Q: The target is a DUF2188 domain-containing protein, possibly a single domain of it: MSESTVRCWLVKREFGDRNIVTIVYATPDGTQYQRRERSSTALQTGSPVTAAADIPESDLEAVSDDEIRERYATEATRTANQYDPDEPI

The starting binder is a nanobody: EVKLVESGGGLVQPGGSLRLSCAASGSIADFLLMGWYRQTPGKQRDLVADISRRGYTYYGDSVKGRFTISRDNTKNTVYLQMNSLKPEDTAVYYCYGGNSKVTTYWGQGTQVTVSS

Folding the sequences together gives this model.
């Protein structure tokens, strides 16, 4: 059985403390997201951050704040208009 | 359906300024994003700047600090103030806007030429 996935777009990449990079993908309408934390070293030596990711629905969380929903929708729209899904950015 | 019409392009000397306007034929209040791309012959369009419905701005690295985007929903217009212009800014500037990845409107373009 295959698991249902949703095409999500990069909406945030933020460098935090101790070389941790926060990466957020969101649905195009900004209502759901997945947050990932990676070391900056792992990103430099591993797989690149792509413009989109196909994410199982079970791994998505709801965005509860209206302002964050609109921000994610805006950022997802910008990313989708600028890049192909598999394009490293 | 919304039409977008650019104006304000022209010829300017290096270091000069221009203000581009993009007037919409209908309401832009629900557009999540409005902004500007530019294109030189033989190249892909580059994202210059855009502004969200709530006023969050984005600027391409080559224009950050020199260009300012603003949006007036009551006049259904977006503006691009371009200062400290360089020959590298020479391009056709296209206005765009939309309310999701599904609906994006584009203008016909206005020529900006920066030349001594």
């Amino acid at each position: 059985m295959s698991e249902s996935t949703v095409r999500c777009w990069l909406v945030k990449r933020e460098f935090g403390d101790r070389n941790i990079v926060t990466i957020v993908y969101a649905t195009p309408d900004g209502t759901q997201y997945q947050r990932r934390e990676r070391s900056s070293t792992a990103l430099q030596t591993g797989s690149p951050v792509t413009a989109a990711a196909d994410i199982p629905e079970s791994d998505l969380e709801a965005v509860s704040d209206d302002e964050i929903r609109e921000r994610y929708a805006t950022e997802a729209t910008r990313t989708a208009n600028q890049y192909d899904p598999d394009e490293p950015i | 359906e919304v039409k977008l019409v650019e104006s304000g392009g022209g010829l300017v000397q290096p270091g000069g300024s221009l203000r581009l306007s993009c007037a919409a034929s209908g309401s832009i209040a629900d557009f999540l994003l409005m902004g500007w791309y530019r294109q030189t012959p033989g190249k892909q369009r580059d994202l210059v700047a855009d502004i969200s419905r709530r006023g969050y701005t984005y600027y391409g690295d080559s224009v950050k600090g020199r260009f300012t985007i603003s949006r007036d929903n009551t006049k259904n217009t977006v503006y691009l103030q371009m200062n400290s212009l360089k020959p590298e800014d020479t391009a056709v500037y296209y206005c765009y806007g939309g309310n999701s990845k599904v609906t994006t409107y584009w203008g016909q373009g206005t020529q900006v030429t920066v030349s001594s």

How does it sit?

A: Every structure and outcome here is computed, not measured. Numbering is sequential along each chain, with no antibody scheme.

The nanobody lies against a helical stretch of the target. In CDR1, Leu32 rests on target Glu70 and Ala73, and Leu33 on target Thr74 and Arg78. In CDR2, Arg53 and Arg54 form salt bridges with target Glu70, and Arg54 also pairs with target Glu67. Binder Asp50 makes a salt bridge to target Arg78, flanked by binder Tyr58 and framework Leu47, which also reaches target Gln82.

Q: Is binding preserved, improved, or reduced following Arg54Lys, which replaces that partner of target Glu67 and Glu70?

A: Reduced, in the prediction, so the starting design remains the current lead. No reliable pose emerges. Lysine keeps the charge but may span the two glutamates less well.

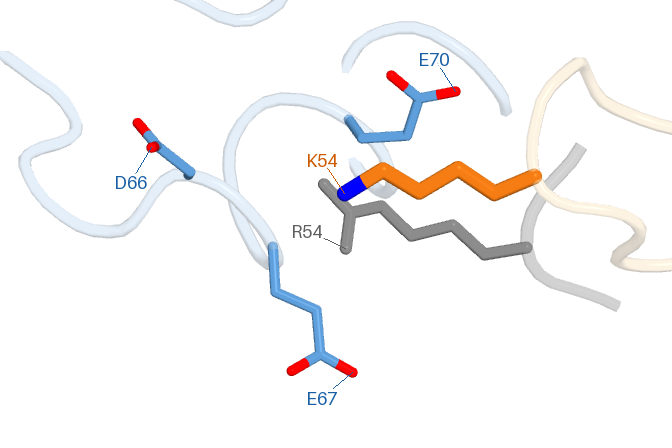
Arg54Lys is shown with the old side chain gray, the new one orange, and target Asp66, Glu67 and Glu70 blue. Throughout, dashed lines are the polar contacts of just the one model drawn; the description keeps to bonds found in a majority of the models.

Q: Binder Tyr56 has no stable contact. True or false: Tyr56Trp would outperform the current lead.

A: True, by a wide predicted margin, and it becomes the current lead. Trp56 lies against target Glu67, Glu70 and Arg71, while binder Leu32 gains target Thr74. The larger ring probably covers the nonpolar stems of those charged side chains.

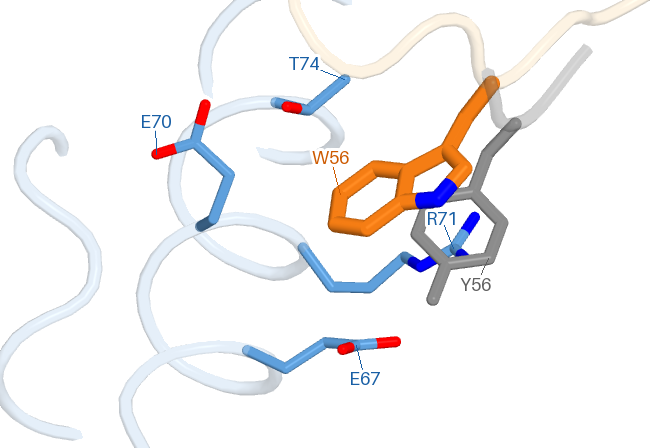
Tyr56Trp is shown with target Glu67, Glu70, Arg71 and Thr74.

Q: Asn99 in CDR3 also lacks a steady partner. Is the effect of Asn99Tyr on affinity positive, negative, or null?

A: Negative, as modelled. Tyr99 finds no partner either, although binder Lys101 now meets target Pro28. The contacts don't explain the decline.

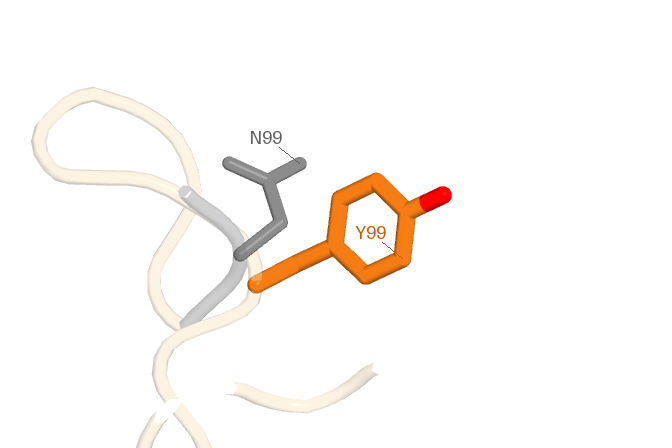
Asn99Tyr is shown with no target residue close enough to draw.

Q: Binder Arg53 pairs with target Glu70, and Tyr58 leans on target Arg78. How does binding fare after Arg53Thr/Tyr58Asp?

A: It is predicted to fall sharply, with no dependable pose. Losing the salt bridge or the aromatic packing could be responsible, and this design can't separate them.

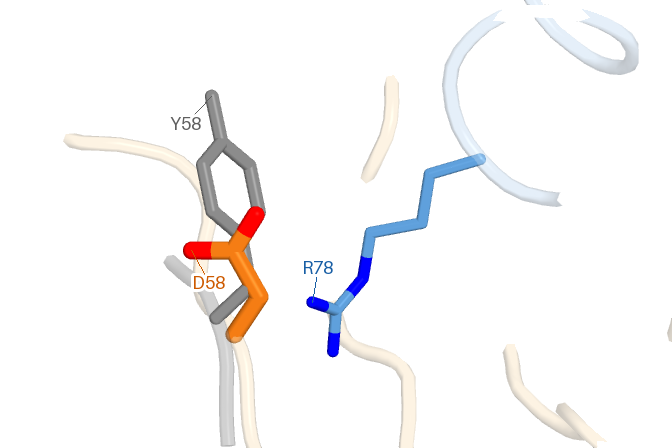
Tyr58Asp is shown with target Arg78.

Q: True or false: Asp50Leu, replacing the salt bridge partner of target Arg78, would beat the current lead.

A: False, it is expected to do far worse. The binder can't be placed with confidence. Leucine is similar in size, which suggests that the missing charge matters.

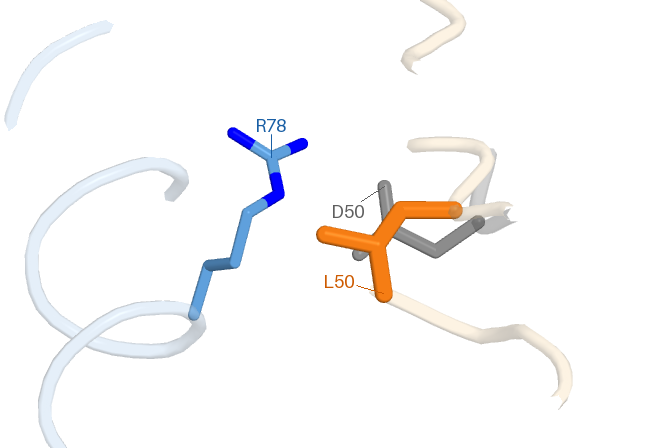
Asp50Leu is laid onto the earlier design's pose beside target Arg78.

Q: Binder Trp56 covers target Glu67, Glu70 and Arg71. Is the effect of Trp56Phe positive, negative, or null?

A: Strongly negative for computed binding, and the pose is uncertain. A smaller aromatic ring apparently can't stand in for the indole.

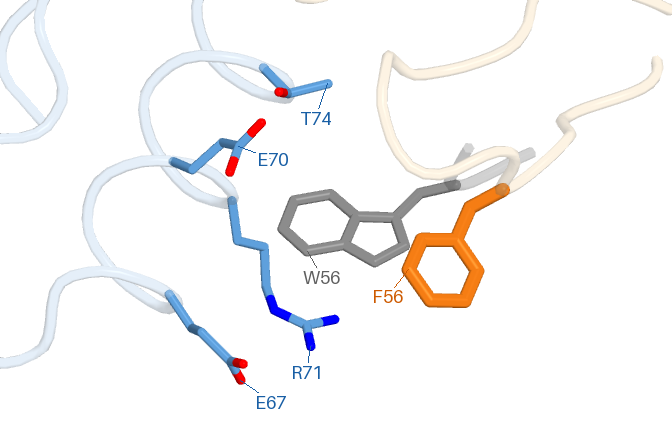
Trp56Phe is shown with target Glu67, Glu70, Arg71 and Thr74.

Q: Over that same patch, does Trp56Gln preserve, improve, or reduce binding?

A: It reduces predicted binding. Gln56 makes no lasting contact, and binder Leu32 loses target Thr74. A flexible polar side chain seems a poor substitute for a broad, flat surface.

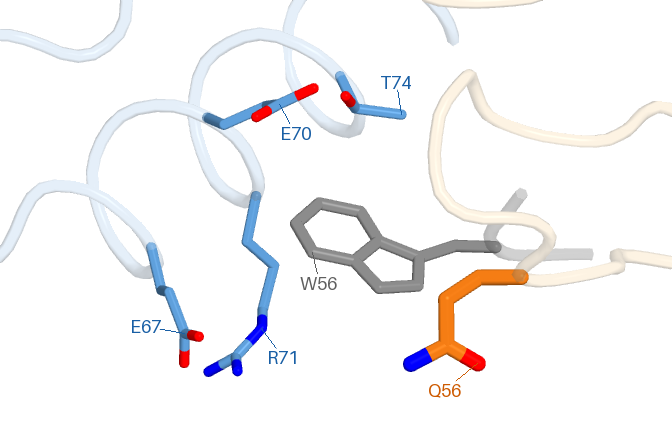
Trp56Gln is shown with target Glu67, Glu70, Arg71 and Thr74.

Q: True or false: Asp50Tyr, trading the charge pair with target Arg78 for a ring, would outperform the current lead.

A: False, it falls far behind in the prediction and has no convincing pose. Tyrosine can stack on arginine, but like leucine it lacks the negative charge this spot appears to need.

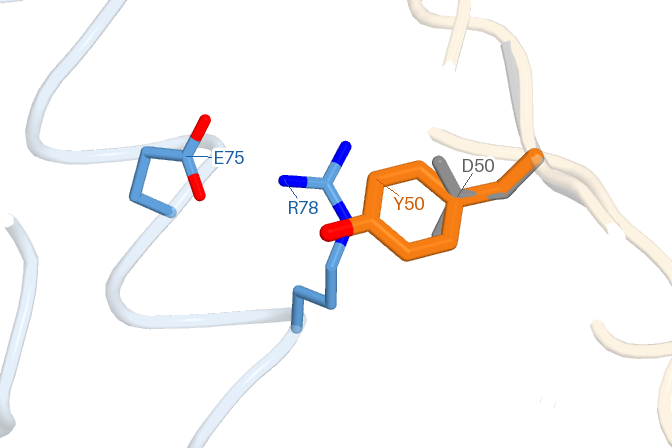
Asp50Tyr is laid onto the earlier design's pose beside target Glu75 and Arg78.

Q: In the current lead, Arg54 simply rests on target Glu70, and Ser100 has no regular partner. What is the effect of Arg54Lys/Ser100Ala on affinity?

A: About null, as computed, so neither mutation is kept. Lys54 still meets target Glu70, Ala100 grazes target Pro28, and binder Leu32 loses target Thr74. Lysine may be tolerated now because Arg54 no longer has salt bridges to lose, though Ala100 could also be compensating.

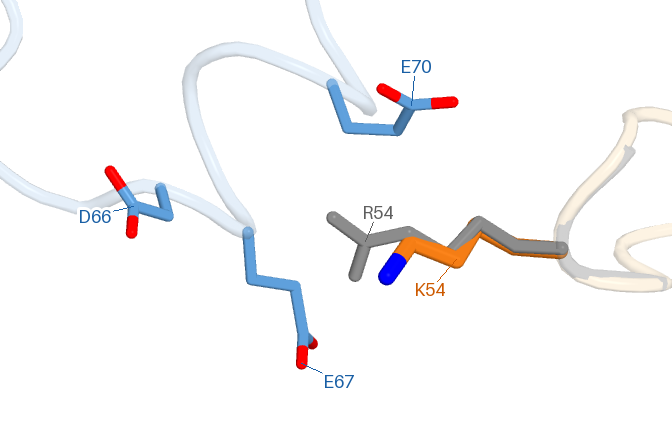
Arg54Lys is shown with target Asp66, Glu67 and Glu70.

Q: Binder Leu33 sits against target Thr74, Thr77 and Arg78. Is binding preserved, improved, or reduced following Leu33Phe?

A: Greatly reduced, according to the prediction. No clear pose is found, perhaps because the rigid ring is too bulky to lie so close to the helix.

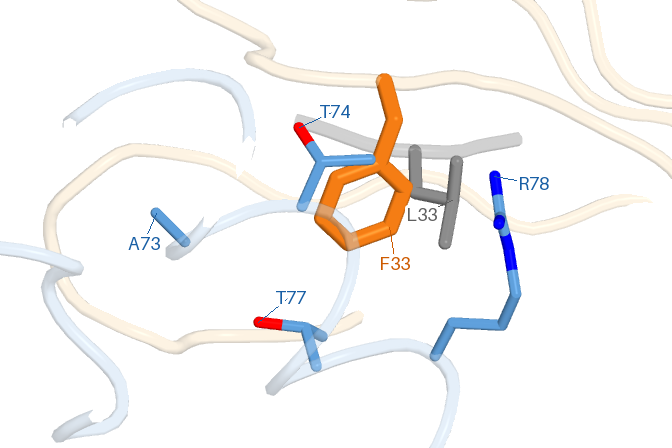
Leu33Phe is shown with target Ala73, Thr74, Thr77 and Arg78.

Q: Trp56Tyr/Lys101Asp changes the ring over target Glu67, Glu70 and Arg71, plus a CDR3 lysine with no stable contact. Would it outperform the current lead?

A: No, it is predicted to underperform badly, with no trustworthy placement. Undoing the tryptophan gain could be reason enough, leaving the role of Asp101 unknown.

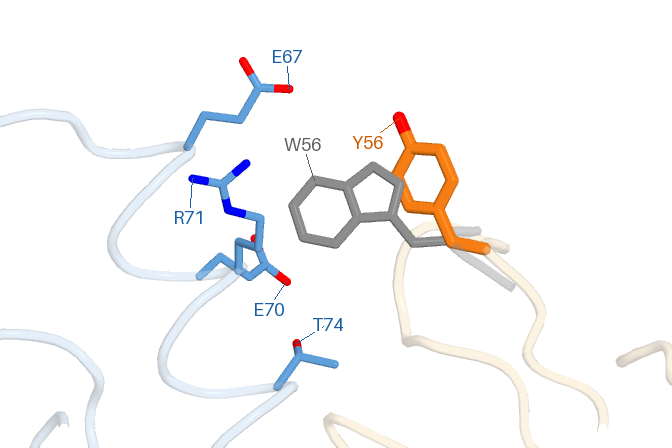
Trp56Tyr is shown with target Glu67, Glu70, Arg71 and Thr74.

Q: Binder Arg53 bridges to target Glu70, while Ser100 holds nothing steadily. Is the effect of Arg53Asn/Ser100Glu positive, negative, or null?

A: Strongly negative, as modelled, and the pose is unresolved. The salt bridge donor is gone, and Glu100 might be repelled by target Asp29. Either could contribute.

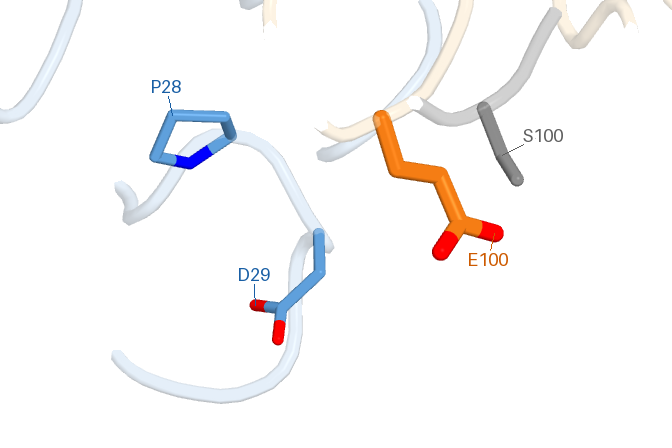
Ser100Glu is shown with target Pro28 and Asp29.

Q: Gly98 in CDR3 has no consistent contact. Does Gly98Ala preserve, improve, or reduce binding?

A: It improves predicted binding and joins Tyr56Trp in the current lead. Ala98 brushes target Thr77 and Asn81. Its methyl group may fill a small gap or steady the loop.

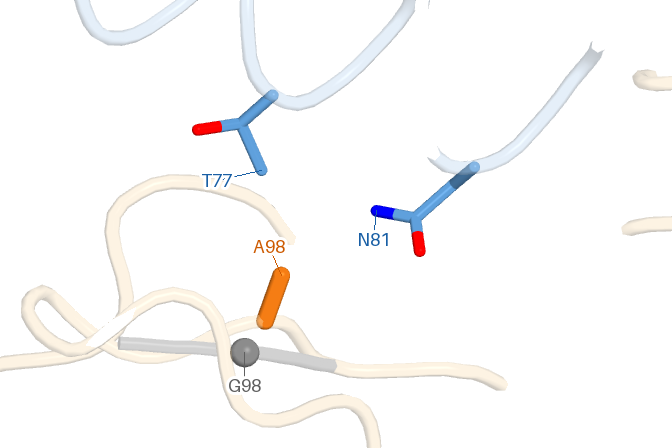
Gly98Ala is shown with target Thr77 and Asn81.

Q: Binder Trp56 still covers target Glu67, Glu70 and Arg71, and Val102 just reaches target Pro28 and Thr77. True or false: Trp56Ile/Val102Ile would beat the current lead.

A: False, its computed binding is far weaker. Ile56 has no steady hold. Ile102 settles on target Pro28, binder Tyr37 hydrogen bonds to the backbone of target Gln82, and binder Arg54 meets target Glu67, but these gains apparently can't replace the indole.

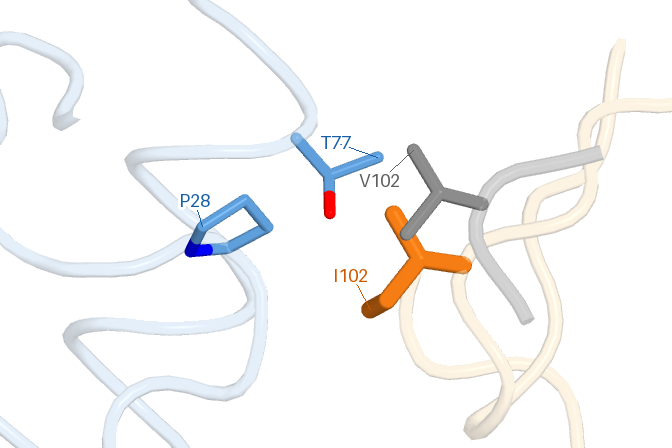
Val102Ile is shown with target Pro28 and Thr77.

Q: Phe31Leu/Trp56Tyr alters a CDR1 residue with no stable partner, along with that same tryptophan. Is the effect positive, negative, or null?

A: Strongly negative in the prediction. Leu31 stays unengaged, while Tyr56 hydrogen bonds to target Glu67. Binder Arg54 gains a salt bridge to target Glu70, and binder Val102 meets target Ala80. The tryptophan's packing probably outweighs them all.

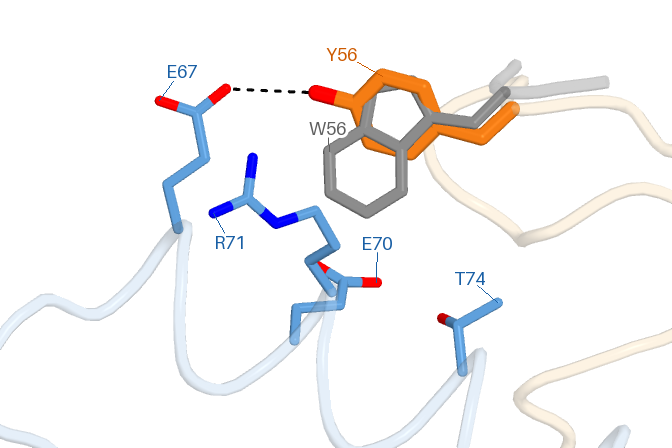
Trp56Tyr is shown with target Glu67, Glu70, Arg71 and Thr74.

Q: Binder Tyr58 lies against target Arg78. What happens to binding with Tyr58Asp alone?

A: It is expected to drop steeply. Asp58 still touches target Arg78, and the backbone of binder Trp56 gains a hydrogen bond to it, but binder Leu47 loses contact with it. That arginine seems better served by an aromatic neighbour than by another acid.

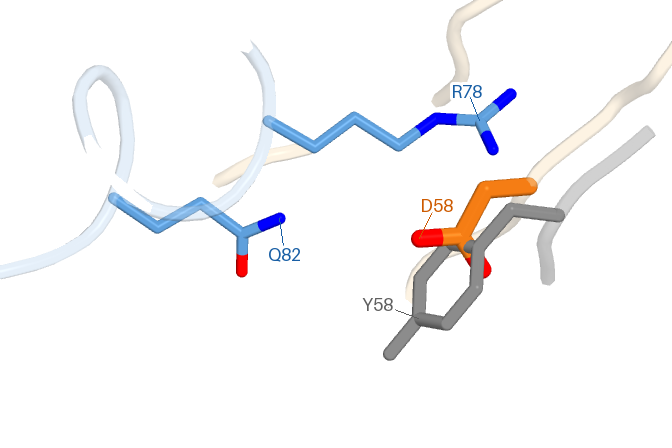
Tyr58Asp is shown with target Arg78 and Gln82.

Q: True or false: Trp56Ile alone, at the patch of target Glu67, Glu70 and Arg71, would outperform the current lead.

A: False, it is modelled as much worse. Ile56 keeps no stable contact, suggesting that a hydrophobic side chain also needs reach and breadth here.

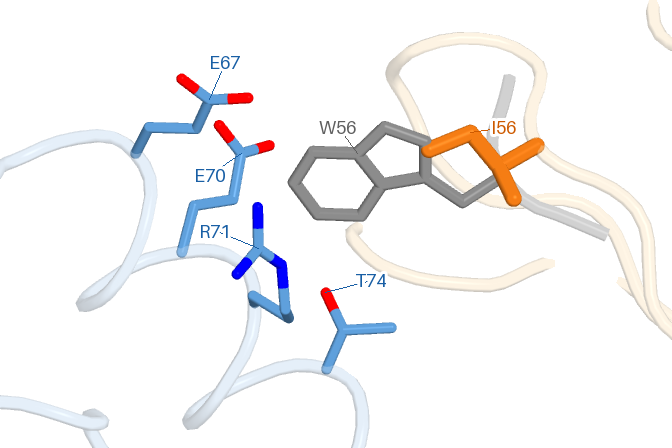
Trp56Ile is shown with target Glu67, Glu70, Arg71 and Thr74.

Q: Binder Phe31 has no steady contact, and Val102 only skims target Pro28 and Thr77. Is the effect of Phe31Ile/Val102Leu on affinity positive, negative, or null?

A: Positive, as predicted, making this the current lead. Leu102 nestles against target Pro28 and Ala80, binder Ser100 gains target Asp29, and Ile31 has no regular partner. Leucine's longer reach may help it span the target's loop and helix, but neither mutation can be credited alone.

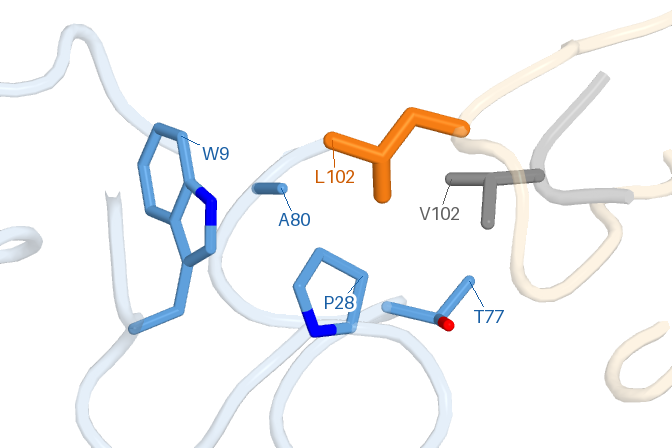
Val102Leu is shown with target Trp9, Pro28, Thr77 and Ala80.

Q: Which design is best overall?

A: The one carrying Phe31Ile/Tyr56Trp/Gly98Ala/Val102Leu: EVKLVESGGGLVQPGGSLRLSCAASGSIADILLMGWYRQTPGKQRDLVADISRRGWTYYGDSVKGRFTISRDNTKNTVYLQMNSLKPEDTAVYYCYGANSKLTTYWGQGTQVTVSS

It is predicted to bind far better than the start. Its confidently modelled interface also includes hydrogen bonds from binder Thr104 to target Asn81 and from binder Tyr37 to that asparagine's backbone.

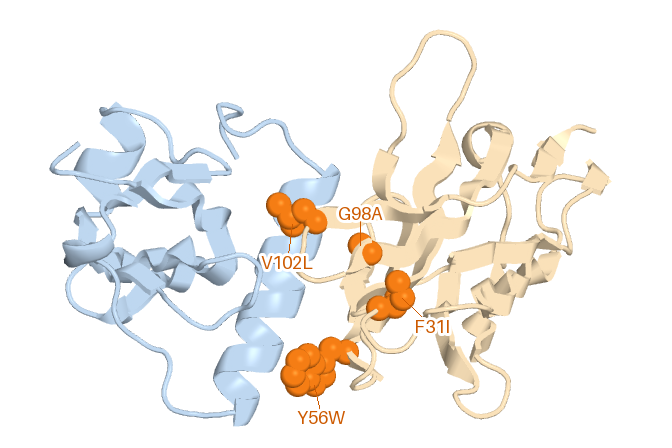
The whole final complex shows the target in pale blue, the binder in pale orange, and the side chains that differ from the start as orange spheres.

Q: What does this target want from a binder?

A: The predictions favor tryptophan at binder position 56, spread over target Glu67, Glu70 and Arg71. Tyrosine, phenylalanine, glutamine and isoleucine all fall short. Around target Arg78, they favor an acid at binder position 50, an aromatic ring at 58 and leucine at 33, with Leu47 alongside. Binder Arg53 looks worth keeping for its salt bridge to target Glu70, though that evidence comes only from paired mutations.

In CDR3, the predictions favor modest nonpolar additions: alanine at 98, and leucine at 102 when accompanied by Ile31 in CDR1. They argue against removing the charge at binder position 50, or placing phenylalanine at 33, aspartate at 58 or tyrosine at 99. Lysine at 54 shows no predicted advantage.